The target is a DUF4494 family protein from Porphyromonas.

Target sequence: MDQISLVTARVVRRNEQYGYKLKGKGEQYLVRHQEGENPGDKVVEYLQPFAIEPIIIEAVRLEKGVDFLNQEEERERIYKCTVAYIVLNESTGKESKVRKGMYLYADDCQEALNCVEKSFGLAESAGVVSIAQTKIIELI

Starting nanobody, numbered sequentially along the chain: DVQLQASGGGSVQAGGSLRLSCVASQNIRLMMSLGWYRQVPGSQRERVALITTEKIIYAGSVEGRFTISRDNAKNSIYLQMNNLKPEDSAVYYCRAKDLKSYWGQGTQVTVSS

Structure prediction before any mutation:
């Protein structure tokens, strides 16, 4: 089963312009992985060529119920959005509100909003609750 | 900041070939990904080819015809385009990414029927 985890890694990189080691920074990555795989290990493997000291995984958080909408498109930034929508229970005929989080690539907030609204355009009761640019560098 | 200078575009007949070049002002070995993108006026930019630490990815429409490569010693990224079609006509942009993206200025490719 595909899962998405948010990984924070501390990476010491060389800054080519200054000729000095960059102080280690907490870098955030989203990792799509199978259940049982270690997303921290995937980040270490991905970043190994760029690190000049051992990479430290500072946090790993499984993003339950969260998806990535346009993972095949690369834009400048990763945004996180939360939408609310109505689902109909087929057995009872009752409606309930559900919130769903998602990530996507976009160049700015308006593009992110447009993409999310297009994805939920058929669900007239859907509404964007929040949208924010993240510091996440990449989906791996 | 990294500066990227794209070149090698031009006009060619369908079935022809072109080789795009992109020279970076800094060491491309430090980049997490390198790529070529293209854009037709009025349309969204589309990814053509991408080199990551793990793999090389091509758009389905160009797979088998285009080859992305890099030369770290020359700080250069290349796109070899073979068997060109009119639908390949676009402005082509190179991109390098570390913690942020850096883009070239673009080079026009025009393929005549």
């Amino acid at each position: 089963m595909d899962q998405i985890s948010l990984v924070t890694a501390r990476v010491v990189r060389r800054n080519e312009q200054y000729g000095y080691k960059l102080k280690g920074k907490g870098e955030q990555y989203l990792v799509r992985h199978q259940e049982g795989e270690n997303p921290g290990d995937k980040v270490v493997e991905y970043l190994q060529p760029f690190a000049i000291e051992p990479i430290i995984i500072e946090a790993v958080r499984l993003e339950k119920g969260v998806d990535f909408l346009n993972q095949e498109e690369e834009r400048e930034r990763i945004y996180k959005c939360t939408v609310a929508y109505i689902v109909l229970n087929e057995s009872t005929g009752k409606e309930s509100k559900v919130r769903k989080g998602m990530y996507l690539y976009a160049d700015d907030c308006q593009e992110a909003l447009n993409c999310v609204e297009k994805s939920f355009g058929l669900a007239e009761s859907a509404g964007v609750v929040s949208i924010a640019q993240t510091k996440i560098i990449e989906l791996i | 900041d990294v500066q990227l200078q794209a070149s090698g575009g031009g006009s060619v007949q369908a079935g022809g070939s072109l080789r795009l070049s992109c020279v970076a002002s800094q060491n491309i070995r430090l980049m997490m990904s390198l790529g070529w993108y293209r854009q037709v006026p009025g349309s969204q930019r589309e990814r053509v080819a991408l080199i990551t630490t793990e793999k090389i990815i091509y758009a389905g429409s160009v797979e088998g015809r285009f080859t992305i490569s890099r030369d770290n010693a020359k700080n250069s990224i290349y796109l070899q385009m073979n068997n060109l079609k009119p639908e390949d006509s676009a402005v082509y942009y190179c991109r390098a990414k570390d913690l942020k993206s850096y883009w070239g200025q673009g080079t026009q490719v025009t393929v005549s029927s």

All structures and effects described here come from computation, with no binding measured.

## Step 1: T53I+K97F+S101H

With T53I+K97F+S101H, the binder ends up binding far worse in the prediction. In the template, here the starting nanobody, CDR2's T53 rests on target F50, while in CDR3, K97 hydrogen-bonds to the target I137 backbone and S101 grazes target E76. Phenylalanine cannot make that side-chain bond, but the variant has no reliable placement to confirm a cause.

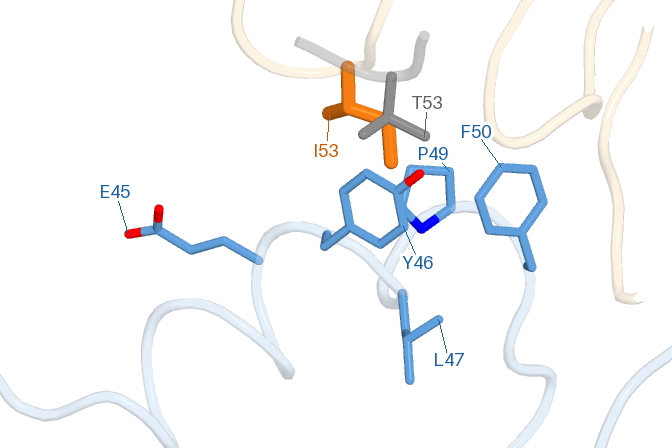
T53I near target Y46 and F50, with the old side chain gray, the new one orange and target residues blue. These views use one predicted model apiece and draw its polar contacts as dashes; some don't hold up in repeat predictions, and the text doesn't count them.

## Step 2: L30F+E54D

The L30F+E54D variant is predicted to be roughly affinity-neutral. Residue 30, in CDR1, trades target E16 for R14, and the shorter D54 loses a faint touch on target Y46. Binder R95 gains packing on target E74 while T53 leaves target F50, so gains and losses may cancel. The template stays.

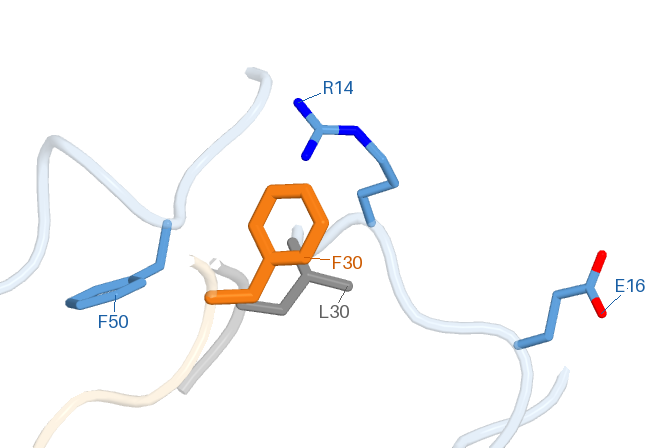
L30F with target R14, E16 and F50.

## Step 3: L30P+L50W+E54S

The L30P+L50W+E54S change seems to hurt predicted binding badly. Binder L30 lay against target E16, while L50 and E54 only brushed target E74 and Y46. Proline may distort CDR1, or tryptophan may crowd the interface, but the complex is too uncertain to tell.

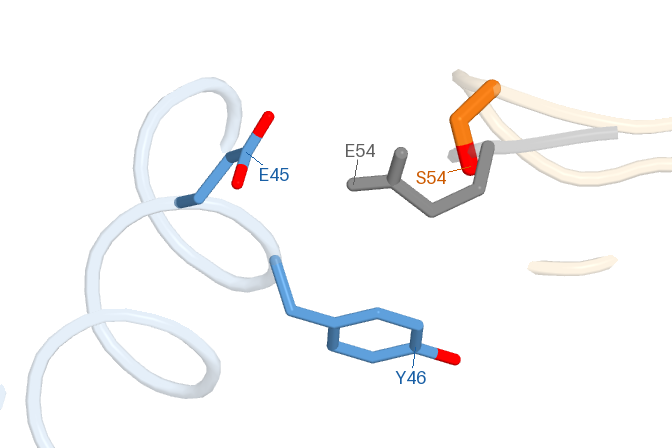
E54S overlaid on the earlier pose, near target E45 and Y46.

## Step 4: N27I+L30F+R95M

In the presence of N27I+L30F+R95M, predicted binding appears diminished. Both CDR1 residues leave target E16, and F30 only skims target R14 and F50. In CDR3, uncharged M95 forfeits arginine's salt bridge to target E74, a plausible cost beside the target's acidic E72 to E76 loop.

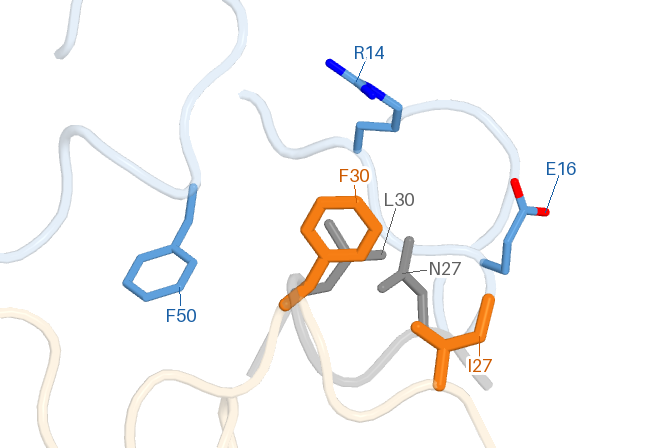
L30F and N27I with target R14, E16 and F50.

## Step 5: T53W+L99K

When introduced into this binder, T53W+L99K severely impairs predicted binding. No dependable pose remains. Tryptophan may be too bulky where T53 met target F50, and lysine brings a positive charge to where CDR3's L99 packed against target R13 and E27.

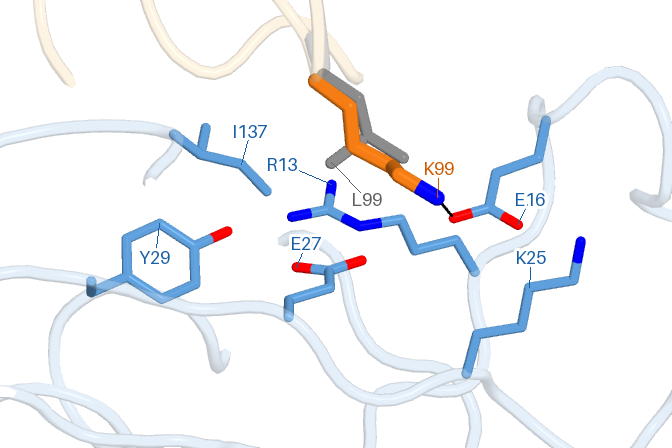
L99K among target R13, E27 and I137.

## Step 6: M32L+L99D+S101G

As for M32L+L99D+S101G, the binder is expected to bind about as well as before, though in a different pose. CDR1's residue 32 leaves target F50, residue 99 leaves target R13 and E27, and D99 and G101 just reach target R75. This says little about what the original pose tolerates, and the template is kept.

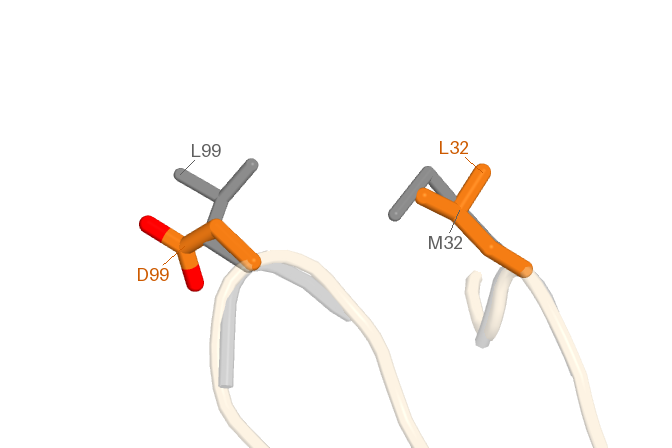
M32L and L99D, with the old binder overlaid on the new pose and no target residue close enough to draw.

## Step 7: M32I+E54D+S101R

The M32I+E54D+S101R variant is predicted to be strongly affinity-reducing, with no convincing placement. Branched isoleucine may not reproduce the fit of flexible M32 on target F50. Arginine looks suited to target E76, which S101 grazed, but target R75 is next door. E54D, part of the neutral step 2, is a less obvious suspect.

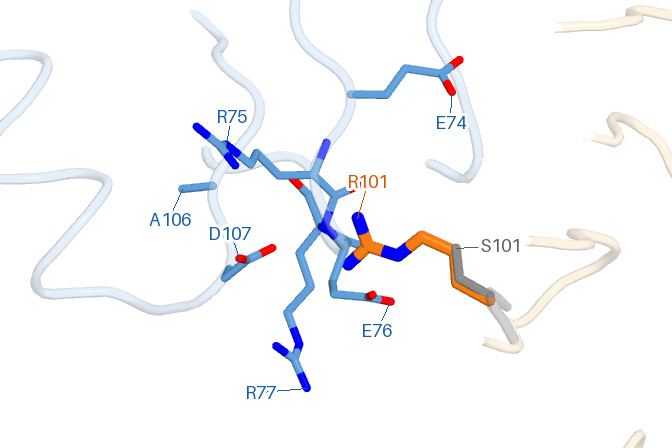
S101R overlaid on the earlier pose, near target E74, R75, E76 and R77.

## Step 8: N27R+K97L

The N27R+K97L change seems to hurt a great deal, and the predicted complex becomes unreliable. Binder N27 sat against target E16, and K97 donated a hydrogen bond to the target I137 backbone. As in step 1, a hydrophobic residue at 97 removes that donor, which may explain both results.

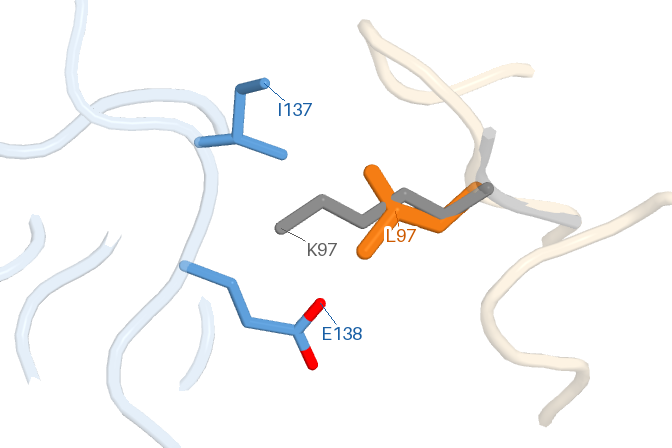
K97L overlaid on the earlier pose, beside target I137 and E138.

## Step 9: R29E+T53P

In the presence of R29E+T53P, modelled binding appears enhanced, and this becomes the template. P53 contacts both Y46 and F50 on a target helix, where threonine reached only F50, and binder E54 now settles against Y46. Proline's compact ring plausibly suits these aromatics. In CDR1, E29 keeps a light touch on target F50 and adds one on R14, whose charge it complements. Either substitution could be responsible.

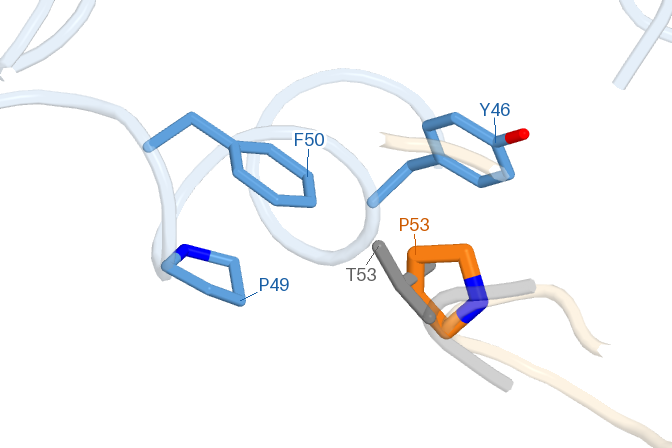
T53P against target Y46, P49 and F50.

## Step 10: L50F+D98Y+L99M

When introduced into the new template, L50F+D98Y+L99M greatly impairs predicted binding and leaves the pose unresolved. In CDR3, D98 had packed and hydrogen-bonded with target Y18, and L99 had nestled among target R13, E27 and I137. Reshaping both probably disturbs a close fit, though the larger residue 50, near target E74, could contribute.

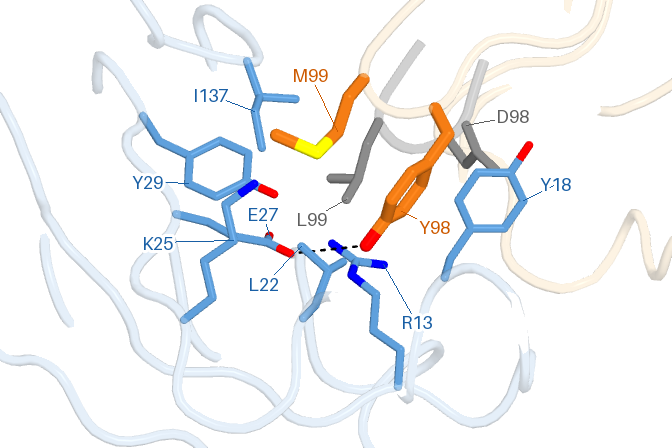
L99M and D98Y with target R13, Y18, E27 and I137.

## Step 11: E54P+L99Y+Y102E

With E54P+L99Y+Y102E, the binder ends up with much weaker predicted binding and no trustworthy pose. Binder Y102 had no lasting contact to lose. The likelier problems are a second consecutive proline in CDR2, where E54 lay on target Y46, and a large ring in leucine's place at 99.

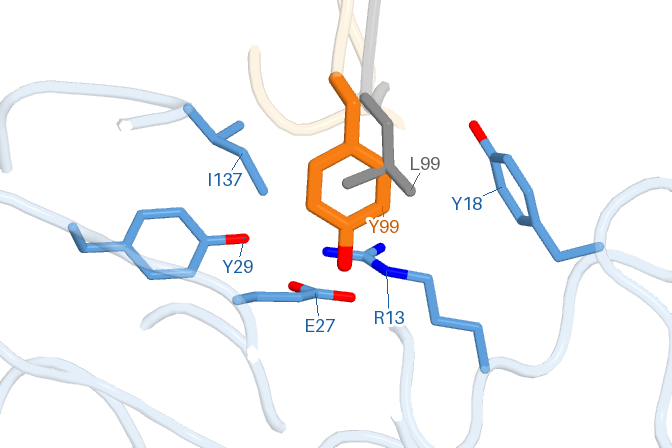
L99Y overlaid on the earlier pose, among target R13, Y18, E27 and I137.

## Step 12: S33T+T52N+K100E

The S33T+T52N+K100E variant is predicted to be affinity-enhancing and is carried forward. In CDR1, T33 hydrogen-bonds to target E138, where serine made no stable contact; its extra methyl may help orient the hydroxyl. N52 firms up a marginal contact with target Y46, and E100 now brushes target Y18. Their individual contributions cannot be separated.

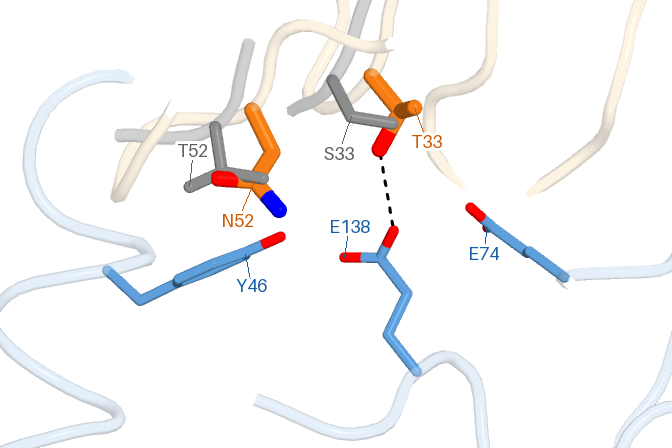
S33T and T52N with target Y46, E74 and E138.

## Step 13: P53L+D98L+L99I

The P53L+D98L+L99I change seems to hurt predicted binding considerably. L53 adds target P49, and binder N52 gains a hydrogen bond to target Y46. However, L98 cannot make aspartate's bonds to target N15 and Y18, and I99 trades target R13, Y18 and E27 for L22, retaining I137. Binder E54's contact with target Y46, and the S101 bond and W103 packing at target E76, also go. The extra hydrophobic contact apparently cannot repay these losses.

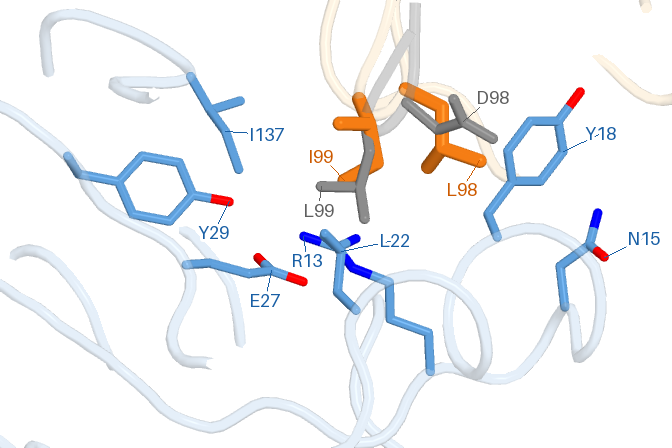
L99I and D98L with target R13, N15, Y18, L22 and I137.

## Step 14: M32L+E54L+I57E

In the presence of M32L+E54L+I57E, computed binding appears sharply diminished. The contacts hardly explain it: L32 adds target Y46, L54 adds target E45, and residue 57 stays uninvolved, while framework R45 loses a backbone hydrogen bond to target R75. Repulsion between the new glutamate and the target's acidic loop is one possibility.

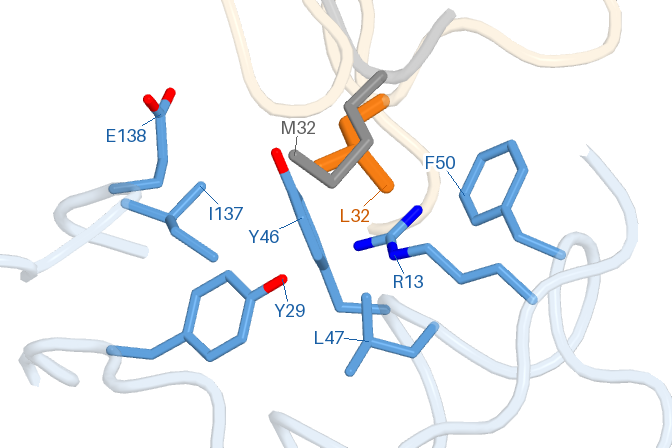
M32L near target Y46, L47 and F50.

## Step 15: M31I+P53L

When introduced into this binder, M31I+P53L markedly impairs predicted binding, leaving no credible complex. M31 only skimmed target F50, whereas P53 sat on both Y46 and F50. Every variant with a larger residue at 53 has fared badly, suggesting limited room, although none changed that position alone.

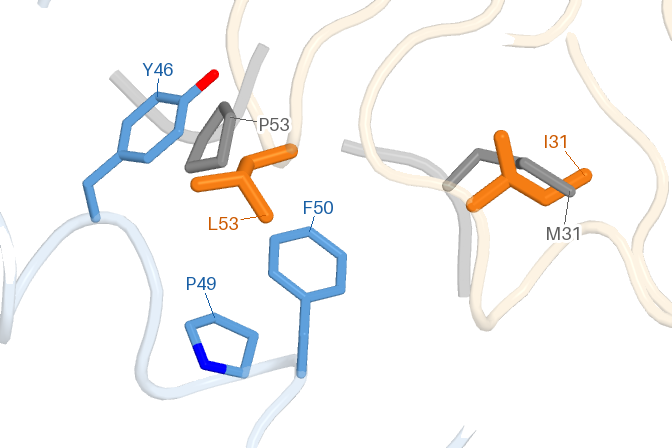
P53L and M31I by target Y46, P49 and F50.

## Step 16: R95S+D98G+S101N

As for R95S+D98G+S101N, the binder is predicted to bind worse. S95 loses the salt bridge to target E74, G98 loses the bonds to target N15 and Y18, and N101 bonds to the target R75 backbone instead of E76. Binder M32 gains target Y46, but L99 loses target I137 and W103 its packing on target E76. Trimming CDR3's charged side chains probably loosens the whole loop.

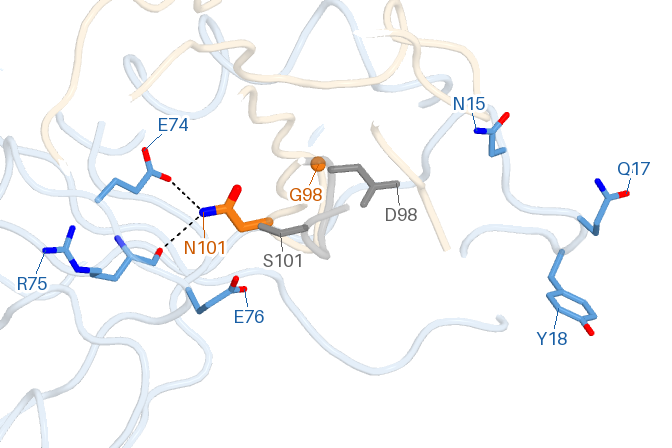
S101N and D98G with target N15, Y18, R75 and E76.

## Step 17: L30Y+M31F+I57K

The L30Y+M31F+I57K variant is predicted to be affinity-enhancing and becomes the template. Y30 keeps leucine's contacts with target R14 and N15, and F31 still only grazes target F50. K57 packs against and salt-bridges target E72, where isoleucine had no stable partner. Binder E29 also gains a salt bridge to target R14, M32 reaches target Y46, and framework Y37 meets target E74. Charge pairing is an attractive explanation, consistent with I57E in step 14, but is not isolated.

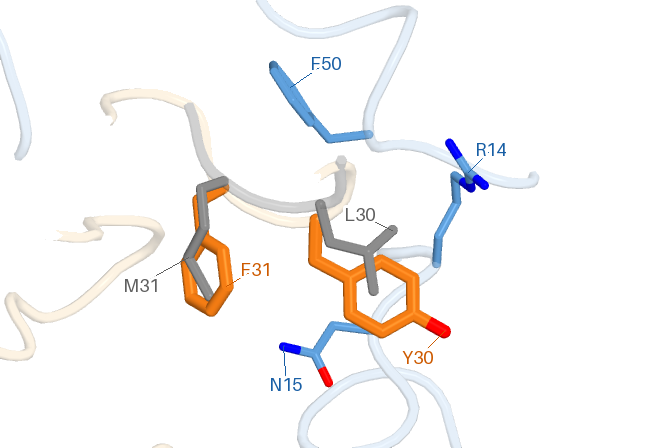
L30Y and M31F with target R14, N15 and F50.

## Step 18: Y30L+M32E+D98S

The Y30L+M32E+D98S change seems to hurt predicted binding badly, and no pose is well supported. Leucine at 30 served in earlier templates, so suspicion falls on the others. E32 puts a charge where methionine covered target Y46 and F50, and S98 removes the carboxylate that bonded to target N15 and Y18.

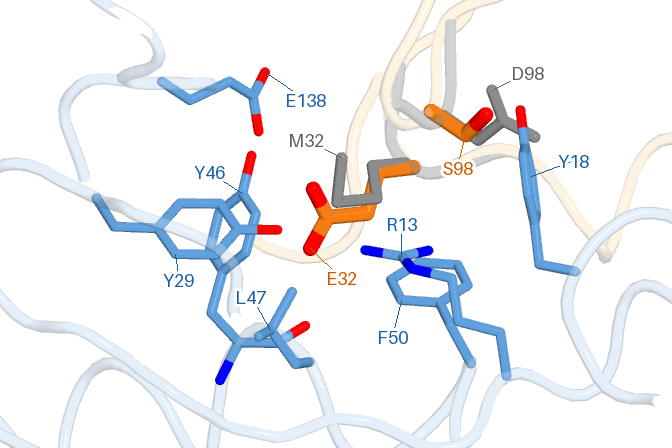
M32E and D98S overlaid on the earlier pose, near target Y18, Y46 and F50.

## What the predictions favor

The best design is the step 17 template, carrying R29E+L30Y+M31F+S33T+T52N+T53P+I57K+K100E. It is predicted to bind far better than the starting nanobody, with a confidently modelled interface.

Final sequence: DVQLQASGGGSVQAGGSLRLSCVASQNIEYFMTLGWYRQVPGSQRERVALINPEKIKYAGSVEGRFTISRDNAKNSIYLQMNNLKPEDSAVYYCRAKDLESYWGQGTQVTVSS

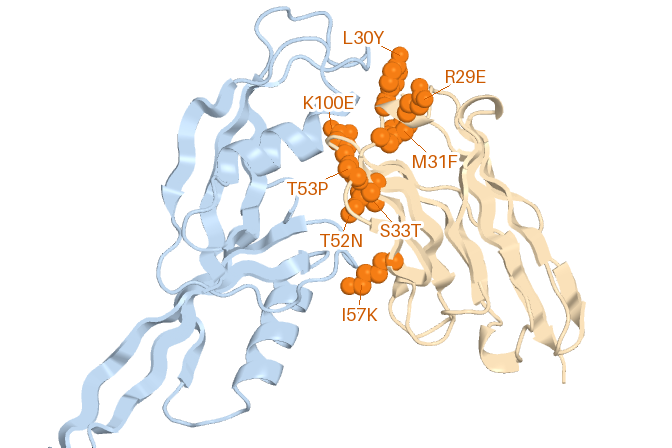
The final complex, with the target pale blue, the binder pale orange and side chains that differ from the start as orange spheres.

Because substitutions came in groups, these preferences are inferences. On the target's Y46 and F50 helix, the predictions favor compact or flexible nonpolar side chains, namely binder P53 and M32, with E54 alongside. Binder T33 supplies a hydroxyl to target E138.

The target's acidic loop favors positive charges and hydrogen-bond donors. In the final model, binder R47 and K57 pair with target E72, K97 with E73 and the I137 backbone, and R95 now with E76. Binder S101 and W103 also bond to target E76, while framework Y37, Q44 and R45 hold the target's E73 to R75 stretch.

Around target R13 to Y18, the favored partners are acidic binder E29 for R14, Y30 lying on R14 and N15, and D98 bonding to N15 and Y18. Leucine at binder position 99 fits among target R13, Y18, E27 and I137; the only replacement that held level came with a different pose.

The predictions argue against bulk at binder position 53, charge at 32, an acid at 57, removing the charges at 95, 97 or 98, and reshaping L99. Added hydrophobic contact is no guarantee of better predicted binding, especially when it costs existing hydrogen bonds.